# Reviewing nanobody mutations against an actinomycete nucleotidyltransferase domain

The site on this nucleotidyltransferase domain-containing protein from Actinomycetes posed a mixed chemical problem. Acidic side chains, which are costly to remove from water, lay beside hydrophobic ones on a surface built from strands, loops and helices. A nanobody had to accommodate both.

Target sequence: MHTVLIFGSIARGEATATSDLDLAVIAPPEWDGRSELEDMVRTRLGNDCDVLVFTEAEFTRLARDGEPVVSDILRDGAALIGTKPRMRAGDA

Starting nanobody: QVQLVESGGGPVEAGGSLRLSCAASGRTSSIRTMAWFRQAPGKEREFLSVLHWKYGYTSIADSVKGRFTMSRDPAKITVYLQMNGLKPEDTAVYYCAAIPYFDYSLLRRPEEYADWGQGTQVTVSS

In silico complex, binder last:
């Protein structure tokens, strides 16, 4: 089971014709689909992509620590596969 | 193919500091992850730090957290390892490595890195 999110300039509608797609994958450690995903994007969309692969545990930890790239993913990301992670701002 | 050249190693007294550099050349546009490893005599290659090239995020191994810092200069396509508070157990050959993807589950594994420098020796005397 894995989640794929598009984020960055394309997800914000700020892309140029030559923009790379920024993809975040949240997957178990044994997931090995990165090259297939990159090939599919190139073949079907004509774009190169920058794929960042995380485990769920690492993504959660980086989000809690306020890591900018993970904050960007949570803010602007759109799920292409699976469900976009929900991060609790607090128990309000 | 990416070529990596480390520099800045040498002898240093315990408690001292060194700054290592690793300059990349060749097909540098493919670089997504750069990392520092070290190998002490008779030991396996040890992960020290990693940097995501586009976003500048770094992660440091717990064993050196607080003493070592990784950084980059995008204009020179160079990463640095600032080493403070050096100890005799830091004596090792220090290696720079690069790979054309970023995967948190793999970045600590030396066998996953495609391009390596030849290493620079750091020797910490007591």
């Amino acid at each position: 089971m894995h989640t794929v999110l598009i984020f960055g300039s394309i997800a914000r509608g700020e892309a140029t014709a030559t923009s790379d797609l920024d993809l975040a994958v949240i997957a178990p450690p044994e997931w090995d689909g990165r090259s297939e995903l990159e090939d599919m994007v190139r073949t079907r969309l004509g774009n190169d992509c920058d794929v960042l692969v995380f485990t769920e545990a690492e993504f959660t930890r980086l989000a809690r620590d306020g890591e900018p790239v993970v904050s960007d993913i949570l803010r602007d990301g759109a799920a292409l596969i699976g469900t976009k992670p929900r991060m609790r701002a607090g128990d309000a | 193919q990416v070529q990596l050249v480390e520099s800045g190693g040498g002898p240093v007294e315990a408690g001292g500091s060194l700054r290592l550099s690793c300059a990349a050349s060749g097909r540098t546009s493919s670089i997504r992850t750069m990392a520092w490893f070290r190998q002490a005599p008779g030991k396996e290659r040890e992960f020290l730090s990693v940097l995501h090239w586009k976003y500048g995020y770094t992660s440091i191994a717990d064993s050196v957290k607080g003493r070592f810092t990784m950084s980059r200069d995008p204009a020179k396509i160079t990463v640095y390892l600032q080493m403070n508070g050096l100890k005799p157990e830091d004596t090792a050959v220090y290696y720079c490595a690069a790979i054309p993807y970023f995967d948190y589950s793999l970045l600590r594994r030396p066998e996953e890195y495609a391009d390596w420098g030849q290493g620079t020796q750091v020797t910490v005397s007591s």

All structures and outcomes here came from computation, and none was tested in the laboratory. Residues are numbered sequentially along each chain, without an antibody numbering scheme.

At the start, the binder's CDR1 and CDR2 loops reached the target's Asp50 and Asp22, while CDR3 ran along the strand containing the target's Val53. Each design was made from the running best and compared with it.

## Y104G

Y104G in CDR3 made binding much less likely, by the model. The binder's Tyr104 had hydrogen-bonded through its backbone to the target's Val53 and rested against Phe54, Glu58 and Leu62. With glycine, no reliable complex emerged. Glycine can still form backbone bonds, so the missing ring or added flexibility was the probable cause.

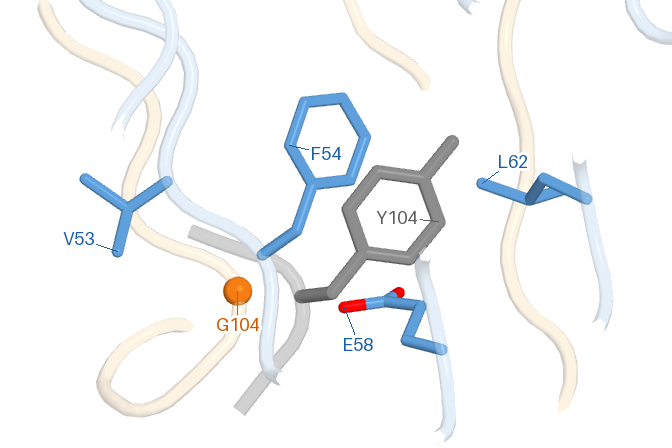
Y104G is shown near Val53, Phe54, Glu58 and Leu62, with the old side chain gray, the new one orange and target residues blue. The close-ups each come from a single predicted structure, whose polar contacts are dashed; the text counts only contacts that most of the models share.

## K54R

With K54R in CDR2, the predicted chance of binding stayed about the same. The binder's Lys54 had formed a salt bridge with the target's Asp22, and arginine reached Asp20 as well. Either positive side chain seemed adequate, and the lysine stayed.

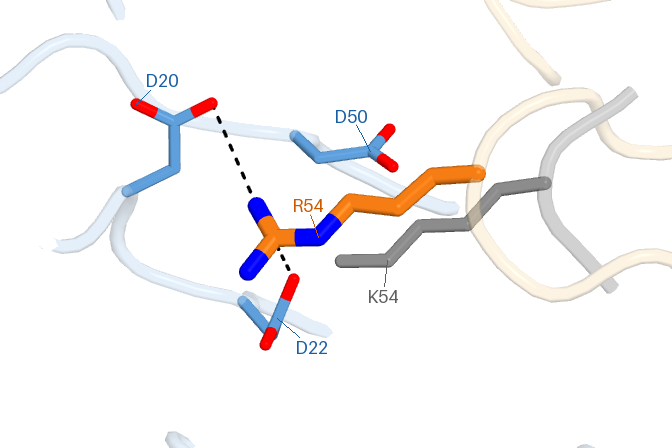
K54R is shown near the target's Asp20, Asp22 and Asp50.

## K54Y

K54Y was less likely to bind, by the model, which could not place this design with confidence. Tyrosine lacked the charge for a salt bridge to the target's Asp22. Together with the arginine result, this suggested that the position favored a cation.

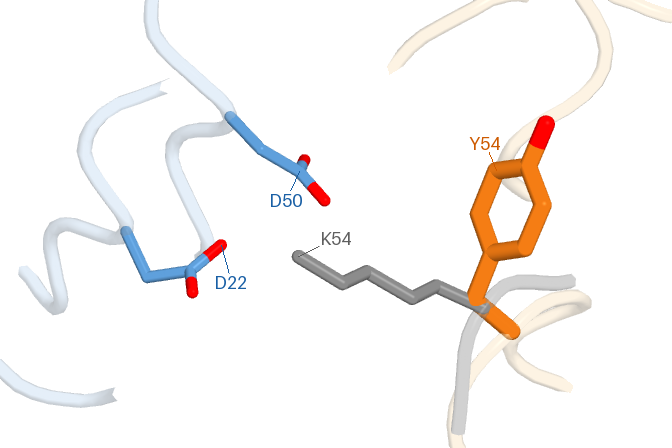
K54Y is shown beside the target's Asp22 and Asp50.

## F102S, D103I, Y104R and S105D

The CDR3 mutations F102S, D103I, Y104R and S105D sharply lowered the modelled likelihood of binding. The binder's Phe102 and Tyr104 had paired with the backbone of the target's Val53, Asp103 had leaned on that residue, and Ser105 had grazed Thr55. No dependable arrangement remained. Losing both aromatic rings may have unsettled the pairing, but no mutation could be singled out.

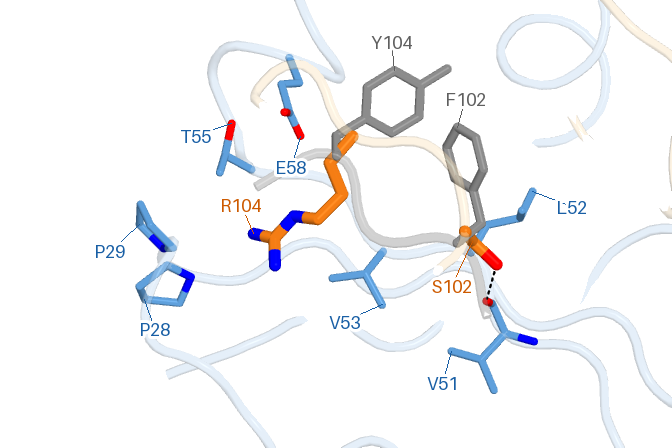
Y104R and F102S are shown near the target's Val51, Leu52, Val53 and Glu58.

## Y55V

The model rated Y55V, in CDR2, far less likely to bind. The binder's Tyr55 had lain against the target's Phe7 and hydrogen-bonded to Asp22, serving a hydrophobic and an acidic neighbor at once. Valine has neither that reach nor a hydroxyl, which plausibly explained why its placement was uncertain.

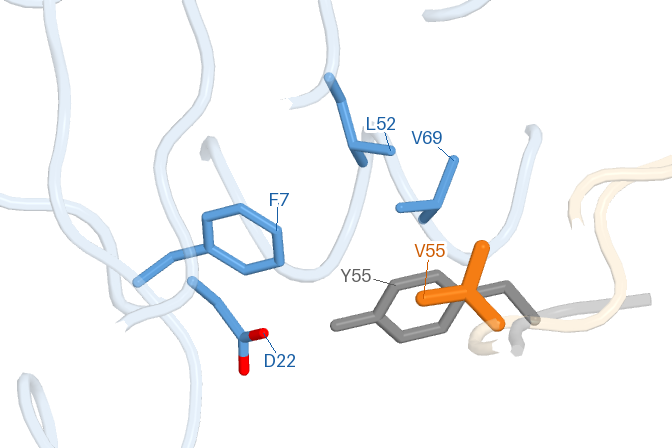
Y55V is shown among the target's Phe7, Asp22, Leu52 and Val69.

## R32K, Y55N, I99P and Y101Q

Combining R32K, Y55N, I99P and Y101Q left the nanobody much less likely to bind in the model. The binder's Arg32, in CDR1, had formed a salt bridge with the target's Asp50, Tyr55 had met Phe7 and Asp22, and Tyr101 had contacted Arg34. Ile99 had no consistent partner. The new design found no trustworthy fit, echoing Y55V, though any of its mutations could have contributed.

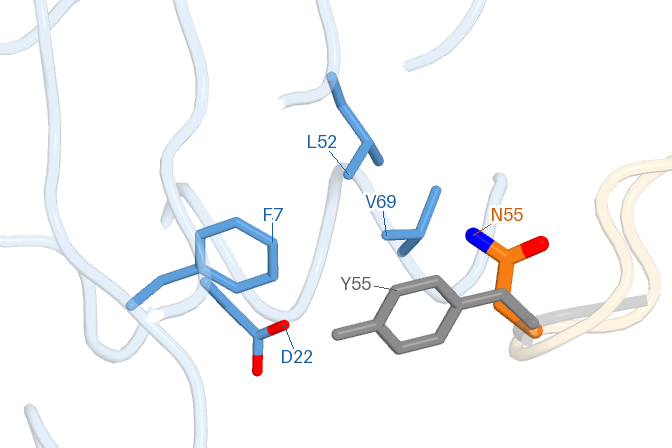
Y55N is laid onto the earlier design's pose, near the target's Phe7, Asp22, Leu52 and Val69.

## D103N

D103N in CDR3 was far more likely to bind, by the model, and became the running best. Both side chains contacted the target's Val53, and the binder's Arg32 settled more closely against Asp50. Those contacts hardly explained so large a gain. One possibility was that the neutral amide eased repulsion from an acidic surface while preserving aspartate's shape.

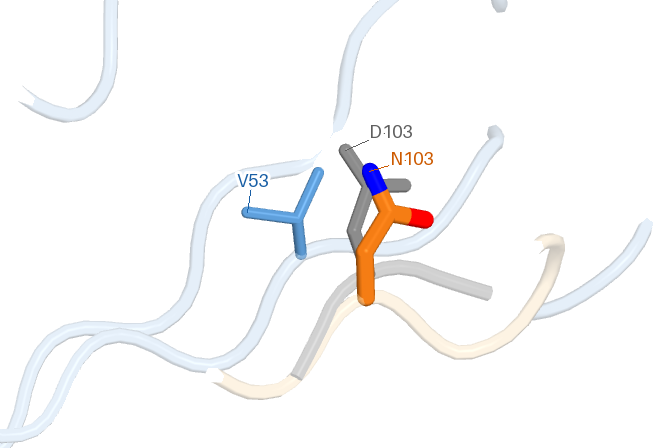
D103N is shown beside the target's Val53.

## W53L, Y57I, P100G and R108S

Adding W53L, Y57I, P100G and R108S made predicted binding more likely, and this design became the running best, retaining Asn103. In CDR2, the binder's Tyr57 had by then been touching the target's Glu67 and Val69. Isoleucine kept both and added Phe54, which the binder's Phe102 ceased to touch. Gly100 brushed the target's Glu38, binder positions 53 and 108 had no stable contacts before or after, and the binder's His52 gained packing against Asp50. Isoleucine may have fitted the hydrophobic patch better, but its share of the gain was unresolved.

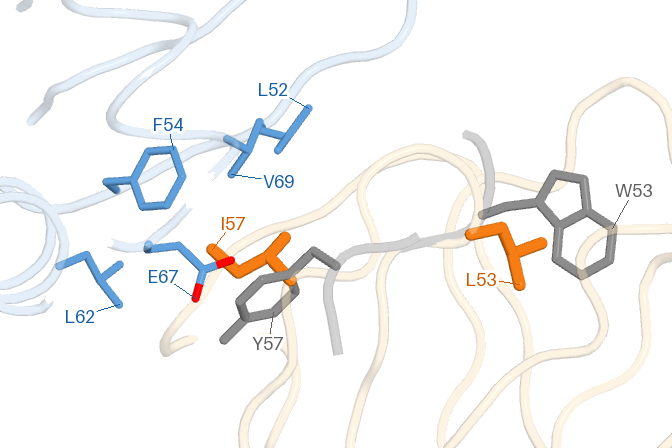
Y57I and W53L are shown with the target's Leu52, Phe54, Glu67 and Val69.

## F102M

F102M greatly reduced the computed chance of binding. Methionine preserved the backbone hydrogen bonds that the binder's Phe102 now made with the target's Val51 and Val53, but lost the packing against Leu52. The binder's Ile57 shifted toward Leu52 and away from Phe54 and Glu67. Backbone pairing alone appeared insufficient, and the rigid ring may have organized its neighbors.

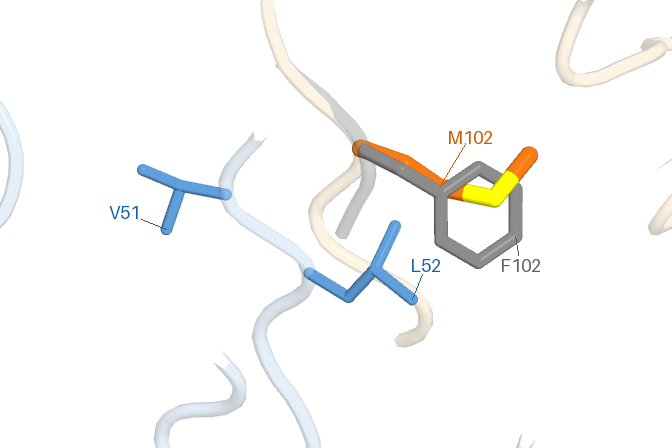
F102M is shown near the target's Val51 and Leu52.

## R32N

The model found R32N less likely to bind. In the running best, the binder's Arg32 formed a salt bridge with the target's Asp20, hydrogen-bonded to the backbone of Cys49 and lay against Asp50. Asparagine touched and hydrogen-bonded to Asp50 but reached neither of the others. Arginine's length and charge probably suited this spread of acceptors better.

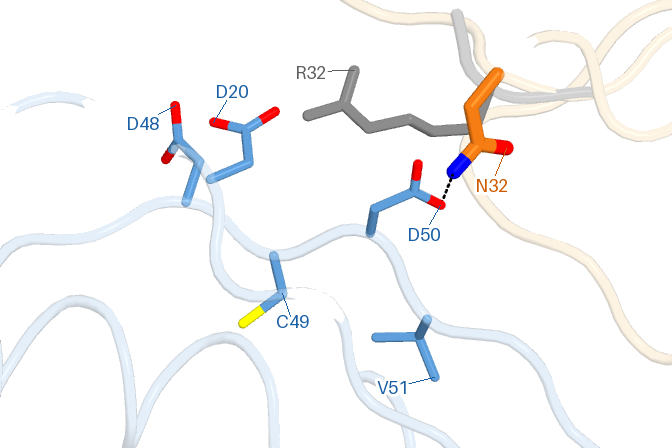
R32N is shown near the target's Asp20, Cys49 and Asp50.

## R32K, H52N, K54Q and N103D

Binding became much less likely, by the model, with R32K, H52N, K54Q and N103D. The binder's Lys32 bridged to the target's Asp50 but lost Asp20 and Cys49. His52 had hydrogen-bonded to Asp50 and pressed against Leu52, whereas asparagine only skimmed Leu52. Gln54 gave up the Asp22 salt bridge, and Asp103 still contacted Val53. CDR3 also lost hydrogen bonds to the target's Val51 and Glu58. A more negative binder plausibly suited the aspartates poorly, though the effects were inseparable.

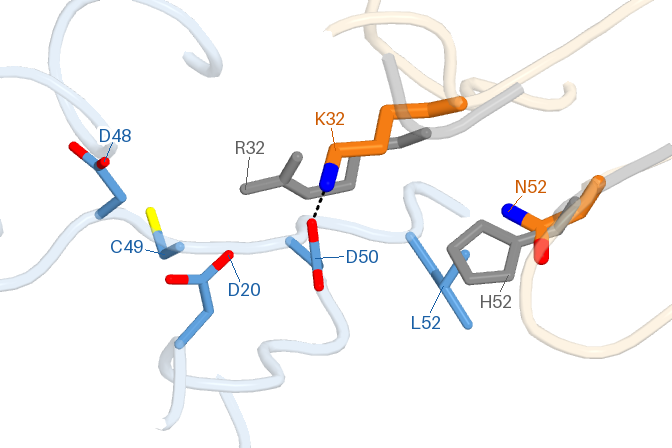
R32K and H52N are shown near the target's Asp20, Cys49, Asp50 and Leu52.

## H52V, K54Q, Y55E and I57V

The CDR2 set H52V, K54Q, Y55E and I57V was far less likely to bind, according to the model, and yielded no convincing complex. It replaced the binder's hydrogen-bond partner for the target's Asp50 and its salt-bridge partner for Asp22, and shortened the side chain facing Phe54 and Val69. Glutamate in place of Tyr55 could also have repelled Asp22.

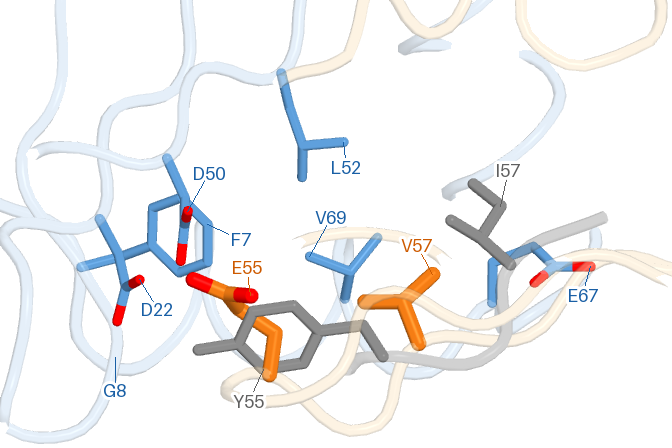
Y55E and I57V are shown with the target's Phe7, Asp22, Glu67 and Val69.

## I57L, N103D, P110A and E112V

I57L, N103D, P110A and E112V left the nanobody about as likely to bind as the running best, by the model, and were not kept. The binder's Leu57 retained isoleucine's contacts and added the target's Leu52, which Phe102 no longer touched. Asp103 stayed against Val53, but Tyr104 lost its backbone bond there. Binder positions 110 and 112 remained without steady partners.

Restoring aspartate might have been costly, given D103N. Removing Glu112 may have offset its charge, or asparagine's advantage may have depended on the surrounding sequence.

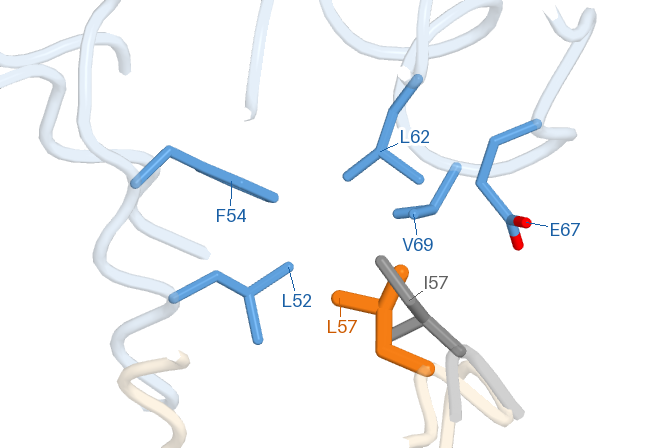
I57L is shown among the target's Leu52, Phe54, Glu67 and Val69.

## Y55D, G100S, F102L and Y104K

With Y55D, G100S, F102L and Y104K, the modelled likelihood of binding fell steeply. These mutations removed the binder's rings facing the target's Phe7, Leu52 and Leu62, and altered the glycine near Glu38. The resulting placement was unreliable. This agreed with the earlier single mutations of those aromatics, without showing which loss mattered most.

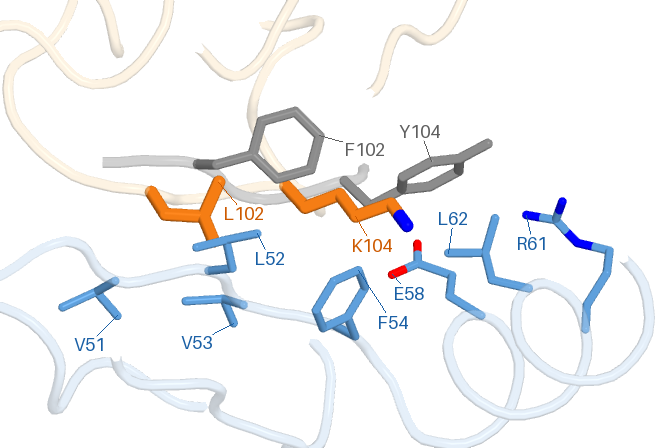
Y104K and F102L are laid onto the earlier design's pose, near the target's Leu52, Val53, Glu58 and Leu62.

## R32E, Y55F, Y101E and Y104L

The design carrying R32E, Y55F, Y101E and Y104L was much less likely to bind, by the model, and had no well-defined position on the target. The binder's Glu32 reversed the charge facing the target's Asp20, Phe55 lacked the hydroxyl for Asp22, and the rings beside Arg34 and Leu62 were gone. With so much changed, the hydroxyl's own value remained unknown.

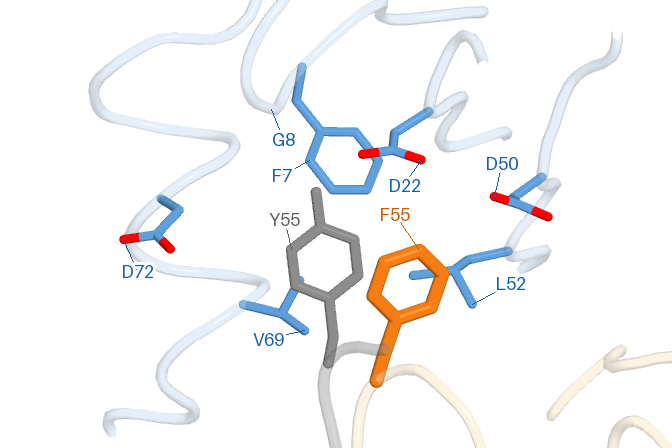
Y55F is shown near the target's Phe7, Asp22, Leu52 and Val69.

## Y101L

Y101L in CDR3 made predicted binding far less likely. Leucine contacted the target's Arg34 just as tyrosine had, while the binder's His52 lost its packing against Asp50. The contacts explained little of the drop, although an aromatic ring can offer arginine a cation–π interaction that leucine cannot.

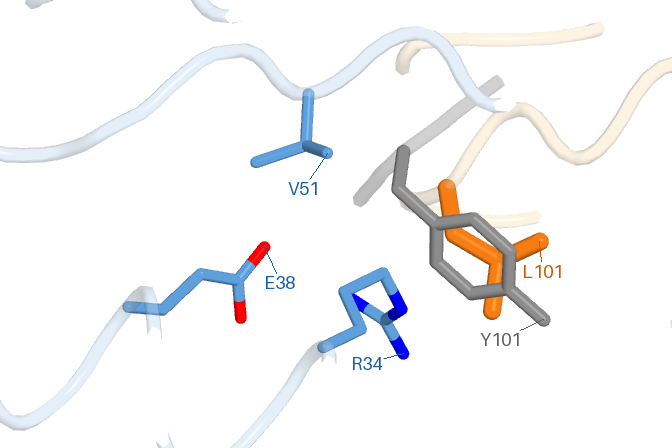
Y101L is shown near the target's Arg34, Glu38 and Val51.

## What the target favored

The best design overall carried W53L, Y57I, P100G, D103N and R108S. Its interface was confidently predicted, and it was far more likely to bind than the starting nanobody, by the model.

Final nanobody: QVQLVESGGGPVEAGGSLRLSCAASGRTSSIRTMAWFRQAPGKEREFLSVLHLKYGITSIADSVKGRFTMSRDPAKITVYLQMNGLKPEDTAVYYCAAIGYFNYSLLSRPEEYADWGQGTQVTVSS

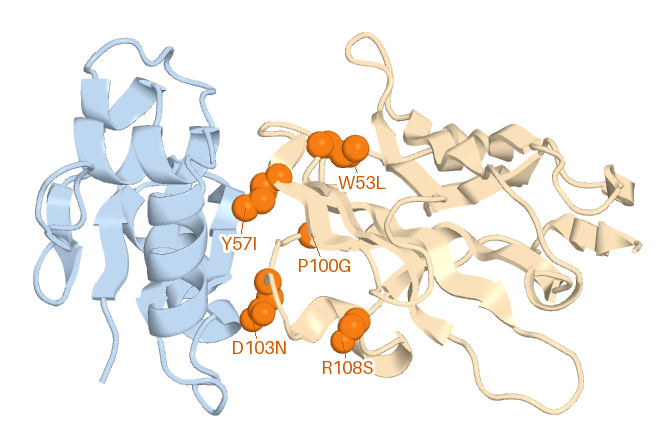
The whole final complex is shown with the target pale blue, the binder pale orange and the side chains that differ from the start as orange spheres.

The predictions favored positive charge facing the target's Asp20 and Asp22, with arginine at binder position 32 and lysine or arginine at 54. The binder's His52 supplied a hydrogen bond to Asp50, though it was never changed alone.

They also favored aromatic side chains on the binder: Tyr55 between the target's Phe7 and Asp22, Tyr101 against Arg34, Phe102 on Leu52, and Tyr104 against Glu58 and Leu62. Phe102 and Tyr104 additionally paired CDR3 with the target's strand, while Ser105 hydrogen-bonded to Glu58. Isoleucine or leucine appeared suitable at binder position 57, and neutral asparagine was preferred at 103, at least in the starting sequence.

The changes to avoid, by the model, were removing either positive charge or replacing those rings with small or aliphatic side chains. Adding negative charge near the target's aspartates also looked unfavorable, although that evidence came largely from combined mutations.